# Designing a minibinder for an archaeal NYN domain protein

How can one small protein satisfy a surface that is both oily and charged? On this target, an NYN domain-containing protein from Archaea, nonpolar helical side chains lie beside loops bearing aspartates and arginine. A binder has to cover the former without burying unpartnered charges on the latter. Every structure and outcome described here is a computational prediction, not a measurement.

Target sequence: MSNRAAVFIDGAYLTKILDVDFGKPKIDLARFSDILCSDYERLRTYYYNCMPYQSCPPTEEERRRFASMDKFVYTLRKLPRFEVKLGRLGCVGGEFIQKRVDIALAADLVRLSCGRMIQKAVIVTGDSDFLPAIEAAKEAGVLVTLYYSQSSIHDELLSAVDESAVMDQELISQVTR

Starting 66-residue binder: MSKTDRVLDAFLRQYLGLSGEEFRRKKRREQAGILAYLREQGIDPDSFSPDELMAILKVAYRKARR

Folding the sequences together gives this model.
């Protein structure tokens, strides 16, 4: 078994942190991913987000935001060992499902970890809702490393992971275009 | 009952608190909704062990409560 890691990026979280804490820098996500994997071979980066809301018909602002995200996603999908997963906000039966929940990150984390495809999972989020999936990954023997910002983090998440590091200006400066 | 159906039953009873007549009445609709949602997300529930699928459902539940 090689020492392989996968990177799981909560795209909305990362965007929020960059906008709020770092002045909206342009980020090289491939370089970011490689740094986060450290001395592990990066198997793949998974980037998770949703397309922006569009009304019917969409406003000009909604169209511009959608087009901007579409262009960004196109660029990311060209990167080697990089997958973009866009959640769909569909209407499905069942009361709790109708709240437009995206669980793709959790499913991929569980699949890769429990399938023993990786030895390290690097997760970029502050959302403690992922705890059940993180616990499953740890049970499978995968080292779970969290990258987060002090401005948006739940203590429960910090307590659950094996390692954590703050996304600080030093890190962001290394990956700013 | 399939292993996926067993997990969905356990999830509905334990985490959504359905019991008795309400459970029997709502079970089919709730399970169909969960299965449709997973399929929409590209998640094949049959590809996961019971514990794995339960972990995924717990994440979905936590996110839905927000």
């Amino acid at each position: 078994m090689s020492n392989r890691a996968a990177v799981f990026i909560d795209g909305a979280y990362l965007t929020k942190i960059l906008d709020v804490d770092f002045g909206k820098p342009k980020i090289d996500l491939a370089r970011f991913s490689d740094i986060l994997c450290s001395d592990y071979e990066r198997l793949r980066t998974y980037y998770y987000n949703c397309m922006p809301y569009q009304s019917c018909p969409p406003t000009e602002e909604e169209r511009r935001r959608f087009a901007s995200m579409d262009k960004f996603v196109y660029t990311l999908r060209k990167l080697p060992r990089f997958e973009v997963k866009l959640g769909r906000l569909g209407c499905v039966g069942g009361e709790f499902i109708q709240k437009r929940v995206d669980i793709a990150l959790a499913a991929d984390l569980v699949r890769l970890s429990c399938g023993r495809m990786i030895q390290k999972a690097v997760i970029v989020t502050g959302d403690s809702d992922f705890l059940p999936a993180i616990e499953a990954a740890k049970e499978a023997g995968v080292l779970v490393t969290l990258y987060y910002s002090q401005s948006s983090i739940h203590d429960e998440l910090l307590s659950a992971v094996d390692e954590s590091a703050v996304m600080d200006q030093e890190l962001i400066s290394q990956v700013t275009r | 009952m399939s292993k996926t159906d067993r997990v969905l039953d356990a999830f509905l009873r334990q985490y959504l608190g359905l019991s008795g007549e309400e459970f029997r009445r709502k079970k089919r609709r709730e399970q169909a909704g969960i299965l449709a949602y997973l399929r929409e997300q590209g998640i094949d529930p049959d590809s996961f062990s019971p514990d794995e699928l339960m972990a995924i459902l717990k994440v979905a539940y936590r996110k839905a409560r927000r």

Substitutions are always in the binder, and residues numbered above 66 belong to the target. Each mutant is made from, and compared with, the best design so far.

## The binder's tail and second helix

What happens with Glu30→Val in helix 2 and Arg66→Ala at the C-terminus?

Result: Predicted stability is about the same, and the starting design stays. Glu30 only grazes the target, and valine makes no lasting contact. Alanine gives up Arg66's salt bridges to target Asp127 and Asp129, which suggests that these terminal charge pairs are dispensable here.

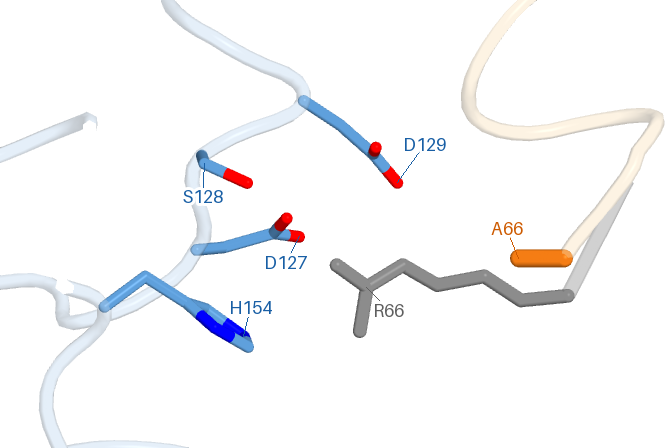
Arg66→Ala near target Asp127 and Asp129, with the old side chain gray, the new one orange and target residues blue. Only one of the repeated predictions is pictured each time, with dashes for its possible hydrogen bonds; the description keeps to bonds found in a majority of the models.

How does the binder fare with Tyr37→Trp in helix 2 and Val59→Glu in helix 3?

Result: It is far inferior by the score, and no reliable binding arrangement emerges. Tyr37 lies against target Val92, Ile97, Val101 and Ile103, and Val59 against Ala106, Phe130 and Pro132. A larger ring might crowd the first patch, and a charge would suit the second poorly.

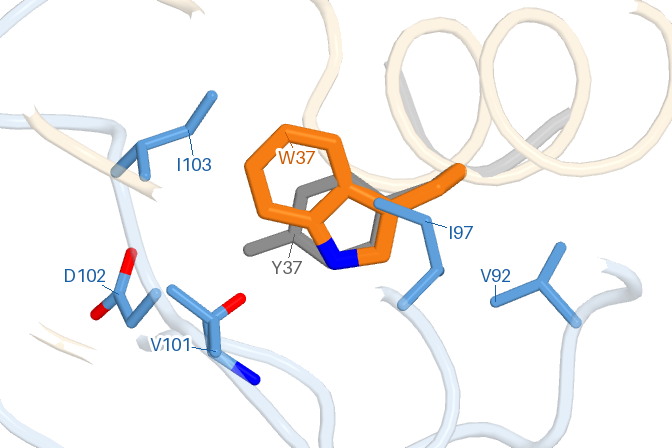
Tyr37→Trp, laid onto the earlier design's pose, near target Val92, Ile97, Val101 and Ile103.

What about Tyr37→Gln together with Phe11→Met in helix 1?

Result: The pair is predicted to stabilize the complex and is carried forward. Glutamine exchanges tyrosine's nonpolar contacts for packing and a hydrogen bond with target Arg100. The binder shifts, bringing its Leu38 onto Ile103 and its Gln41 onto Arg100 and Val101. Position 11 stays off the interface, so Gln37 is the likelier cause, though it is not tested alone.

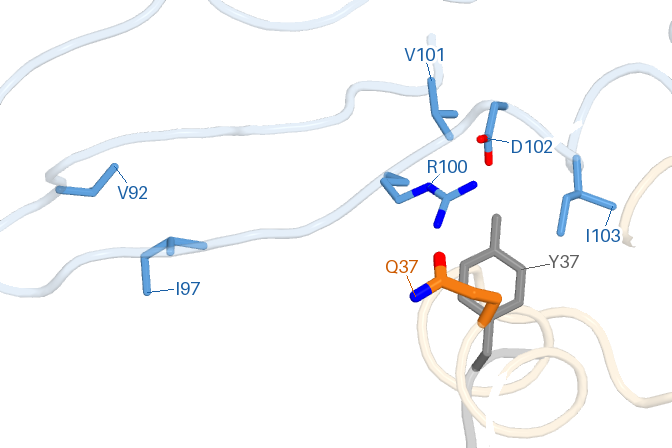
Tyr37→Gln near target Ile97, Arg100, Val101 and Ile103.

## The connecting loop and third helix

What follows from Phe48→Ile, in the loop before helix 3, plus Val59→Gly?

Result: A large destabilization is predicted. Isoleucine loses phenylalanine's hold on target Val110 and Arg111, while glycine has no side chain to cover Ala106 and Phe130 and may also loosen the helix. The binder moves, and Leu38 leaves Ile103.

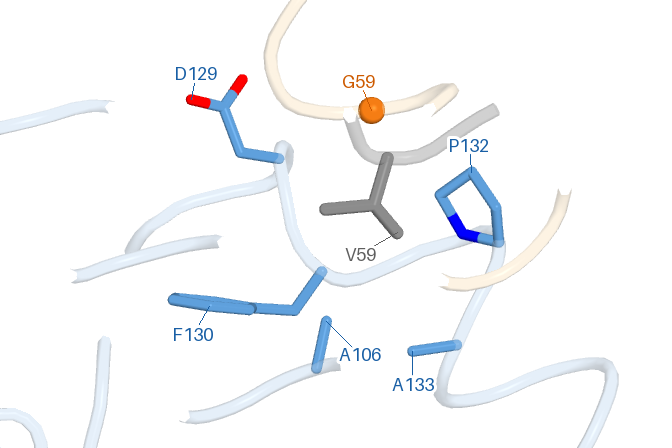
Val59→Gly near target Ala106, Phe130 and Pro132.

How do Lys58→Asp and Arg62→Leu, both in helix 3, affect the complex?

Result: They are predicted to destabilize it greatly. Both still touch target Pro132, but leucine cannot reproduce Arg62's salt bridge to Asp129 or its hydrogen bond to the Ser128 backbone. Removing two positive charges and adding a negative one probably suits this acidic region badly.

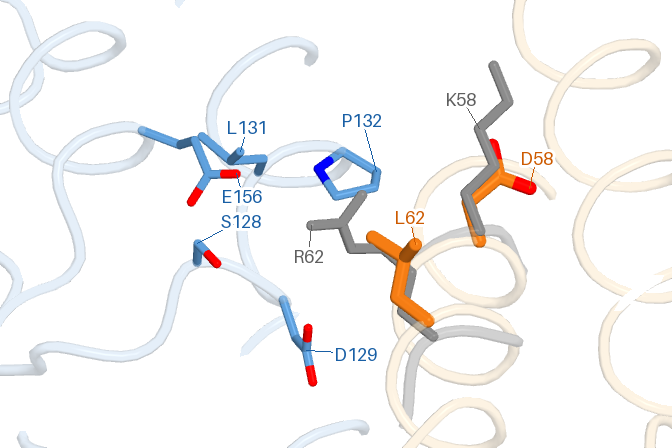
Arg62→Leu and Lys58→Asp near target Ser128, Asp129 and Pro132.

What is the effect of Phe48→Leu with Lys58→Arg?

Result: By the score, this mutant is much inferior. Arginine keeps lysine's charge and its contact with target Pro132, whereas leucine loses Val110 and Arg111. Helix 2 also trades contacts, with Leu38 leaving Ile103. Nonpolar character alone may be insufficient at position 48.

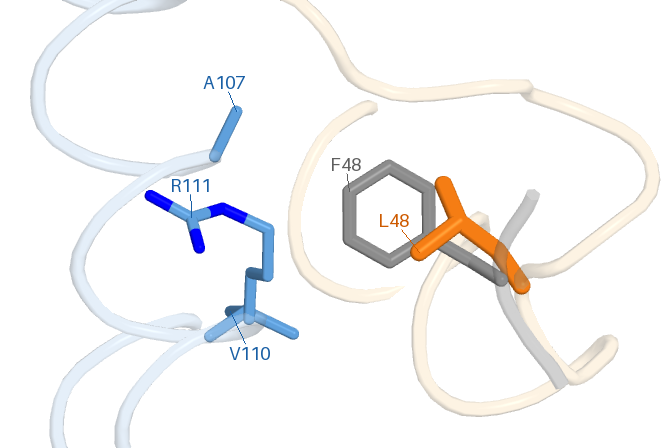
Phe48→Leu near target Ala107, Val110 and Arg111.

How does Phe48→Met fare alongside Lys63→His in helix 3?

Result: The complex is predicted to be less stable. Flexible methionine also fails to settle on target Val110 and Arg111. Histidine, shorter than lysine and mostly uncharged, loses the Asp127 salt bridge and only brushes Asp102 and Asp129. Either loss could contribute.

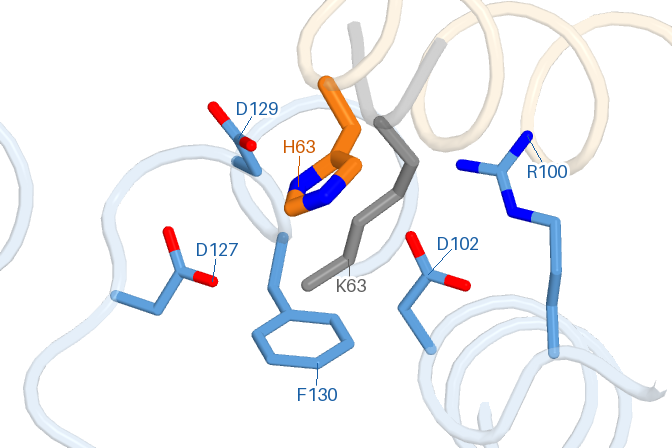
Lys63→His near target Asp102, Asp127, Asp129 and Phe130.

What do Ala60→Asn and Arg62→His do in helix 3?

Result: They are predicted to destabilize the complex markedly. Asparagine replaces alanine's packing on target Ile103 with a hydrogen bond to Arg100, and the binder shifts. Histidine touches Asp129 and Leu131 but forms neither arginine's salt bridge nor its Ser128 hydrogen bond, perhaps for lack of reach and charge.

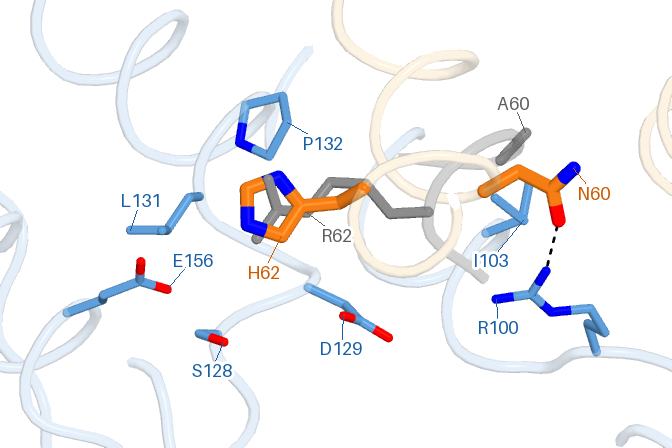
Arg62→His and Ala60→Asn near target Arg100, Ile103, Ser128 and Asp129.

Where does Lys58→Leu with Arg66→Asn lead?

Result: Predicted stability falls sharply. Leucine still meets target Pro132, asparagine loses the Asp129 salt bridge, and the binder shifts as Gln41 loses contacts with Arg100, Val101 and Asp102. Since alanine was tolerated at position 66 earlier, suspicion falls on position 58 or the combined loss of charge.

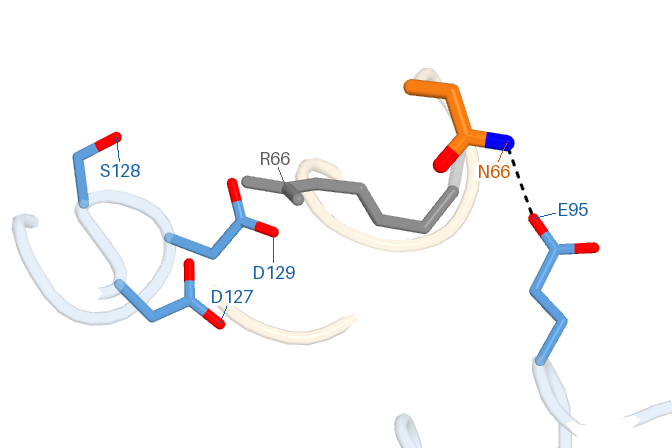
Arg66→Asn near target Asp127, Ser128 and Asp129.

## Along the target's helices

What comes of Phe48→Tyr with Glu52→Asn in helix 3?

Result: The score is essentially unchanged, and neither substitution is kept. Asparagine preserves glutamate's contacts with target Val110 and Cys114, so a negative charge seems unnecessary there. Tyrosine only skims Ala107 and Arg111, but its aromatic ring may preserve enough of phenylalanine's shape.

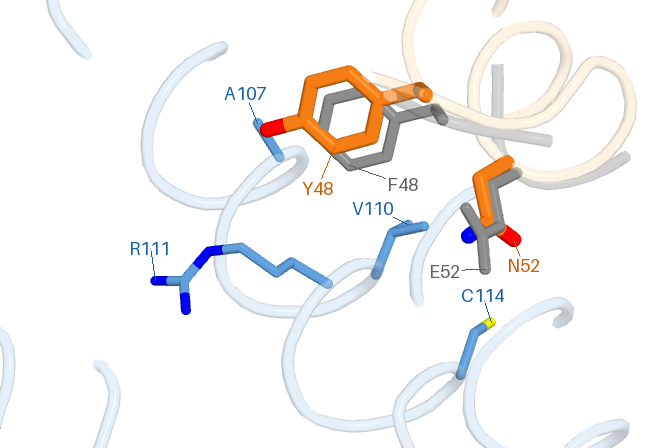
Glu52→Asn and Phe48→Tyr near target Ala107, Val110, Arg111 and Cys114.

What if Leu38→Val in helix 2 accompanies Phe48→Asp?

Result: The mutant is far inferior by the score and cannot be placed on the target with confidence. Valine may be too short to reach target Ile103 as leucine does. Aspartate, despite the nearby Arg111, offers no broad surface to cover Val110.

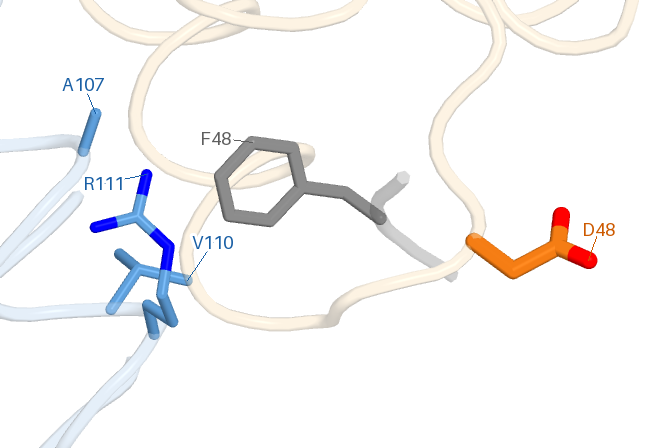
Phe48→Asp, laid onto the earlier design's pose, near target Ala107, Val110 and Arg111.

How does helix 3 respond to Ala55→Glu and Lys63→Ser?

Result: The pair is predicted to leave stability much as it was, and is not kept. Glutamate rests on target Pro132 and Ala136, which alanine scarcely reaches. Serine still touches Asp102 but loses the Asp127 salt bridge. That bridge may be optional, or the gain and loss may cancel.

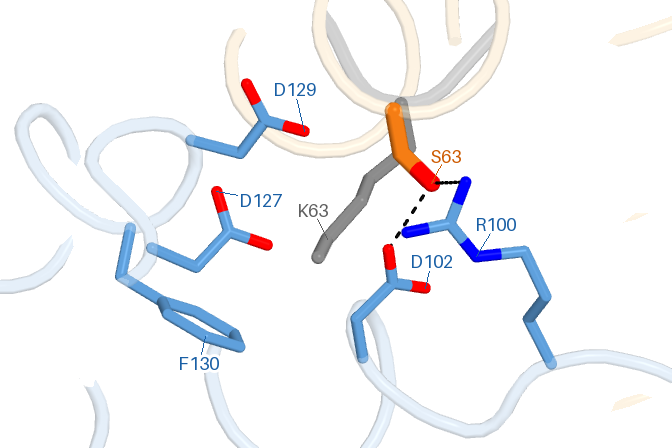
Lys63→Ser near target Asp102, Asp127, Asp129 and Phe130.

And if Ala55→Glu is paired with Glu52→Met?

Result: This combination is predicted to destabilize the complex severely. Methionine retains target Val110 and Cys114, and Glu55 touches Pro132, while Gln41 loses contacts with Arg100, Val101 and Asp102. Glu55 was tolerated with a different partner, which points toward Met52 or the pairing, but the local contacts offer no clear explanation.

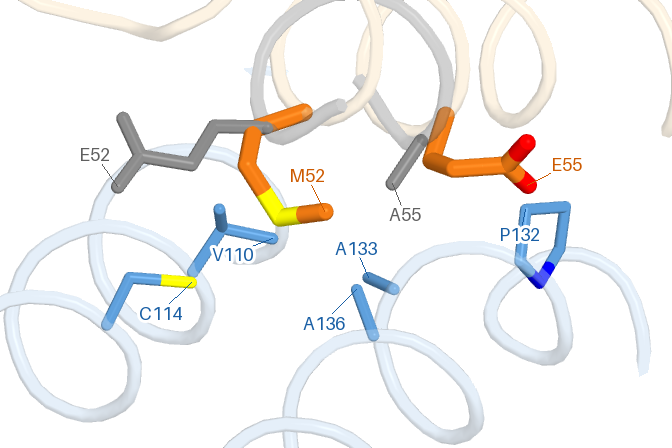
Glu52→Met and Ala55→Glu near target Val110, Cys114 and Pro132.

## The second helix and its neighbours

What results from Thr4→Leu in helix 1 and Gln41→Asn in helix 2?

Result: This mutant is superior by the score and becomes the best design so far. Gln41 hydrogen-bonds to target Asp102 and the backbone of Ile103 and Ala104. The shorter asparagine bonds to the Arg100 backbone instead and stays against Ile103. Binder Gln37 now bonds to the Ile103 backbone, and Glu40 meets Lys99. The two amides may share this loop more comfortably, although Leu4, away from the target, could also contribute.

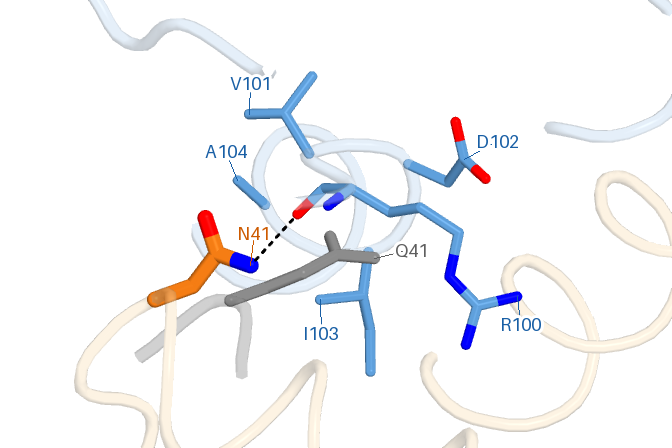
Gln41→Asn near target Arg100, Asp102, Ile103 and Ala104.

What is the effect of Glu21→Pro and Gln31→Ala, both in helix 2?

Result: The prediction is a much less stable complex. Neither position holds the target before or after, yet Gln37 and Asn41 lose their bonds to the target backbone. Proline may disturb the helix that positions them, an indirect effect that the contacts cannot confirm.

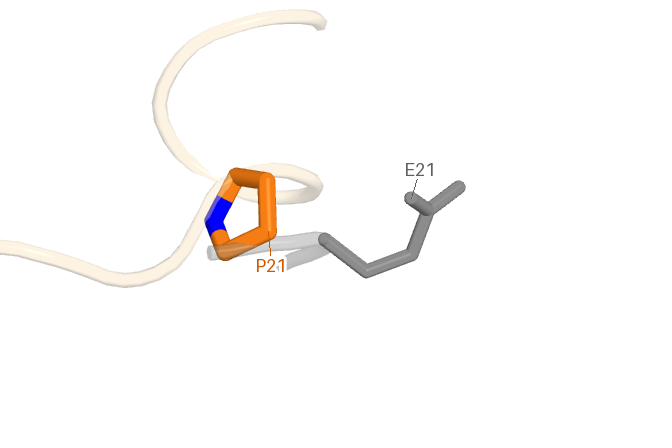
Glu21→Pro, with no target residue close enough to be drawn.

How do Ala55→Tyr and Val59→Ile fare in helix 3?

Result: They leave the binder far inferior by the score. Tyrosine reaches target Pro132, Glu135 and Ala136, while isoleucine keeps Ala106 and Pro132 but swaps Phe130 for Ala133. Binder Gln37 and Leu38 lose interactions with Ile103, suggesting that the added bulk unsettles the fit elsewhere.

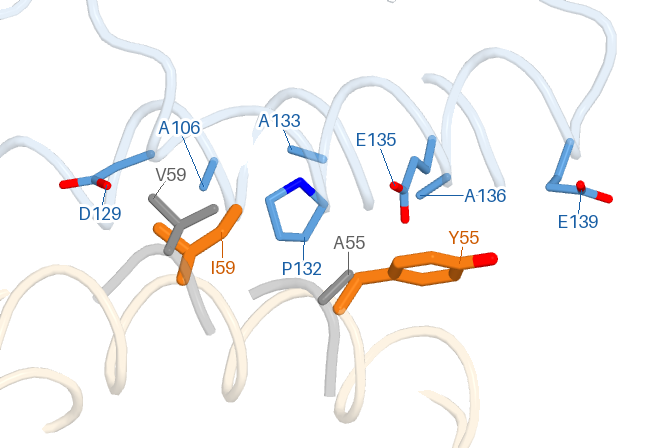
Val59→Ile and Ala55→Tyr near target Ala106, Pro132, Glu135 and Ala136.

## What this target asks of a binder

The best design overall carries Thr4→Leu, Phe11→Met, Tyr37→Gln and Gln41→Asn. It is far superior to the start by the score, and its interface is predicted with confidence.

Final sequence: MSKLDRVLDAMLRQYLGLSGEEFRRKKRREQAGILAQLRENGIDPDSFSPDELMAILKVAYRKARR

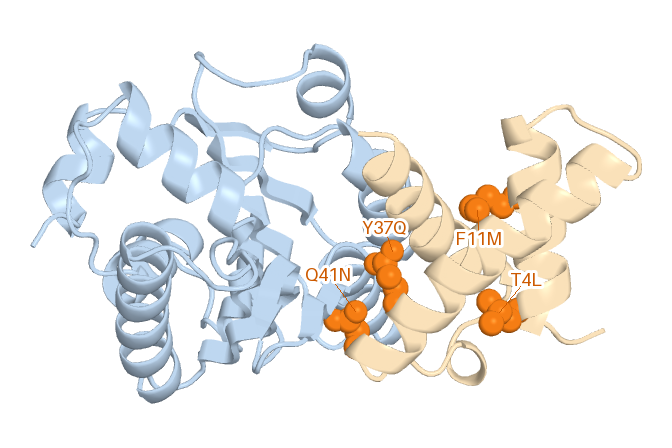
The final complex, with the target pale blue, the binder pale orange and side chains that differ from the start as orange spheres.

Because substitutions came in pairs, preferences at single positions are inferences. The predictions favor a nonpolar core, with binder Leu38, Ile43, Ile56 and Ala60 around target Ile103, and a compact Val59 against Ala106, Phe130 and Pro132. They favor an aromatic ring at position 48, beside Val110 and Arg111, and a polar residue at 52.

At the target's loops, they favor the amides Gln37 and Asn41 for backbone hydrogen bonds, and Arg62 for Ser128 and Asp129. Lys58 is worth retaining, whereas Lys63 and Arg66 appear more negotiable. The predictions argue against acidic residues at 48 or 59, shrinking or enlarging Val59, adding bulk at 55 and 59 together, and placing proline in helix 2.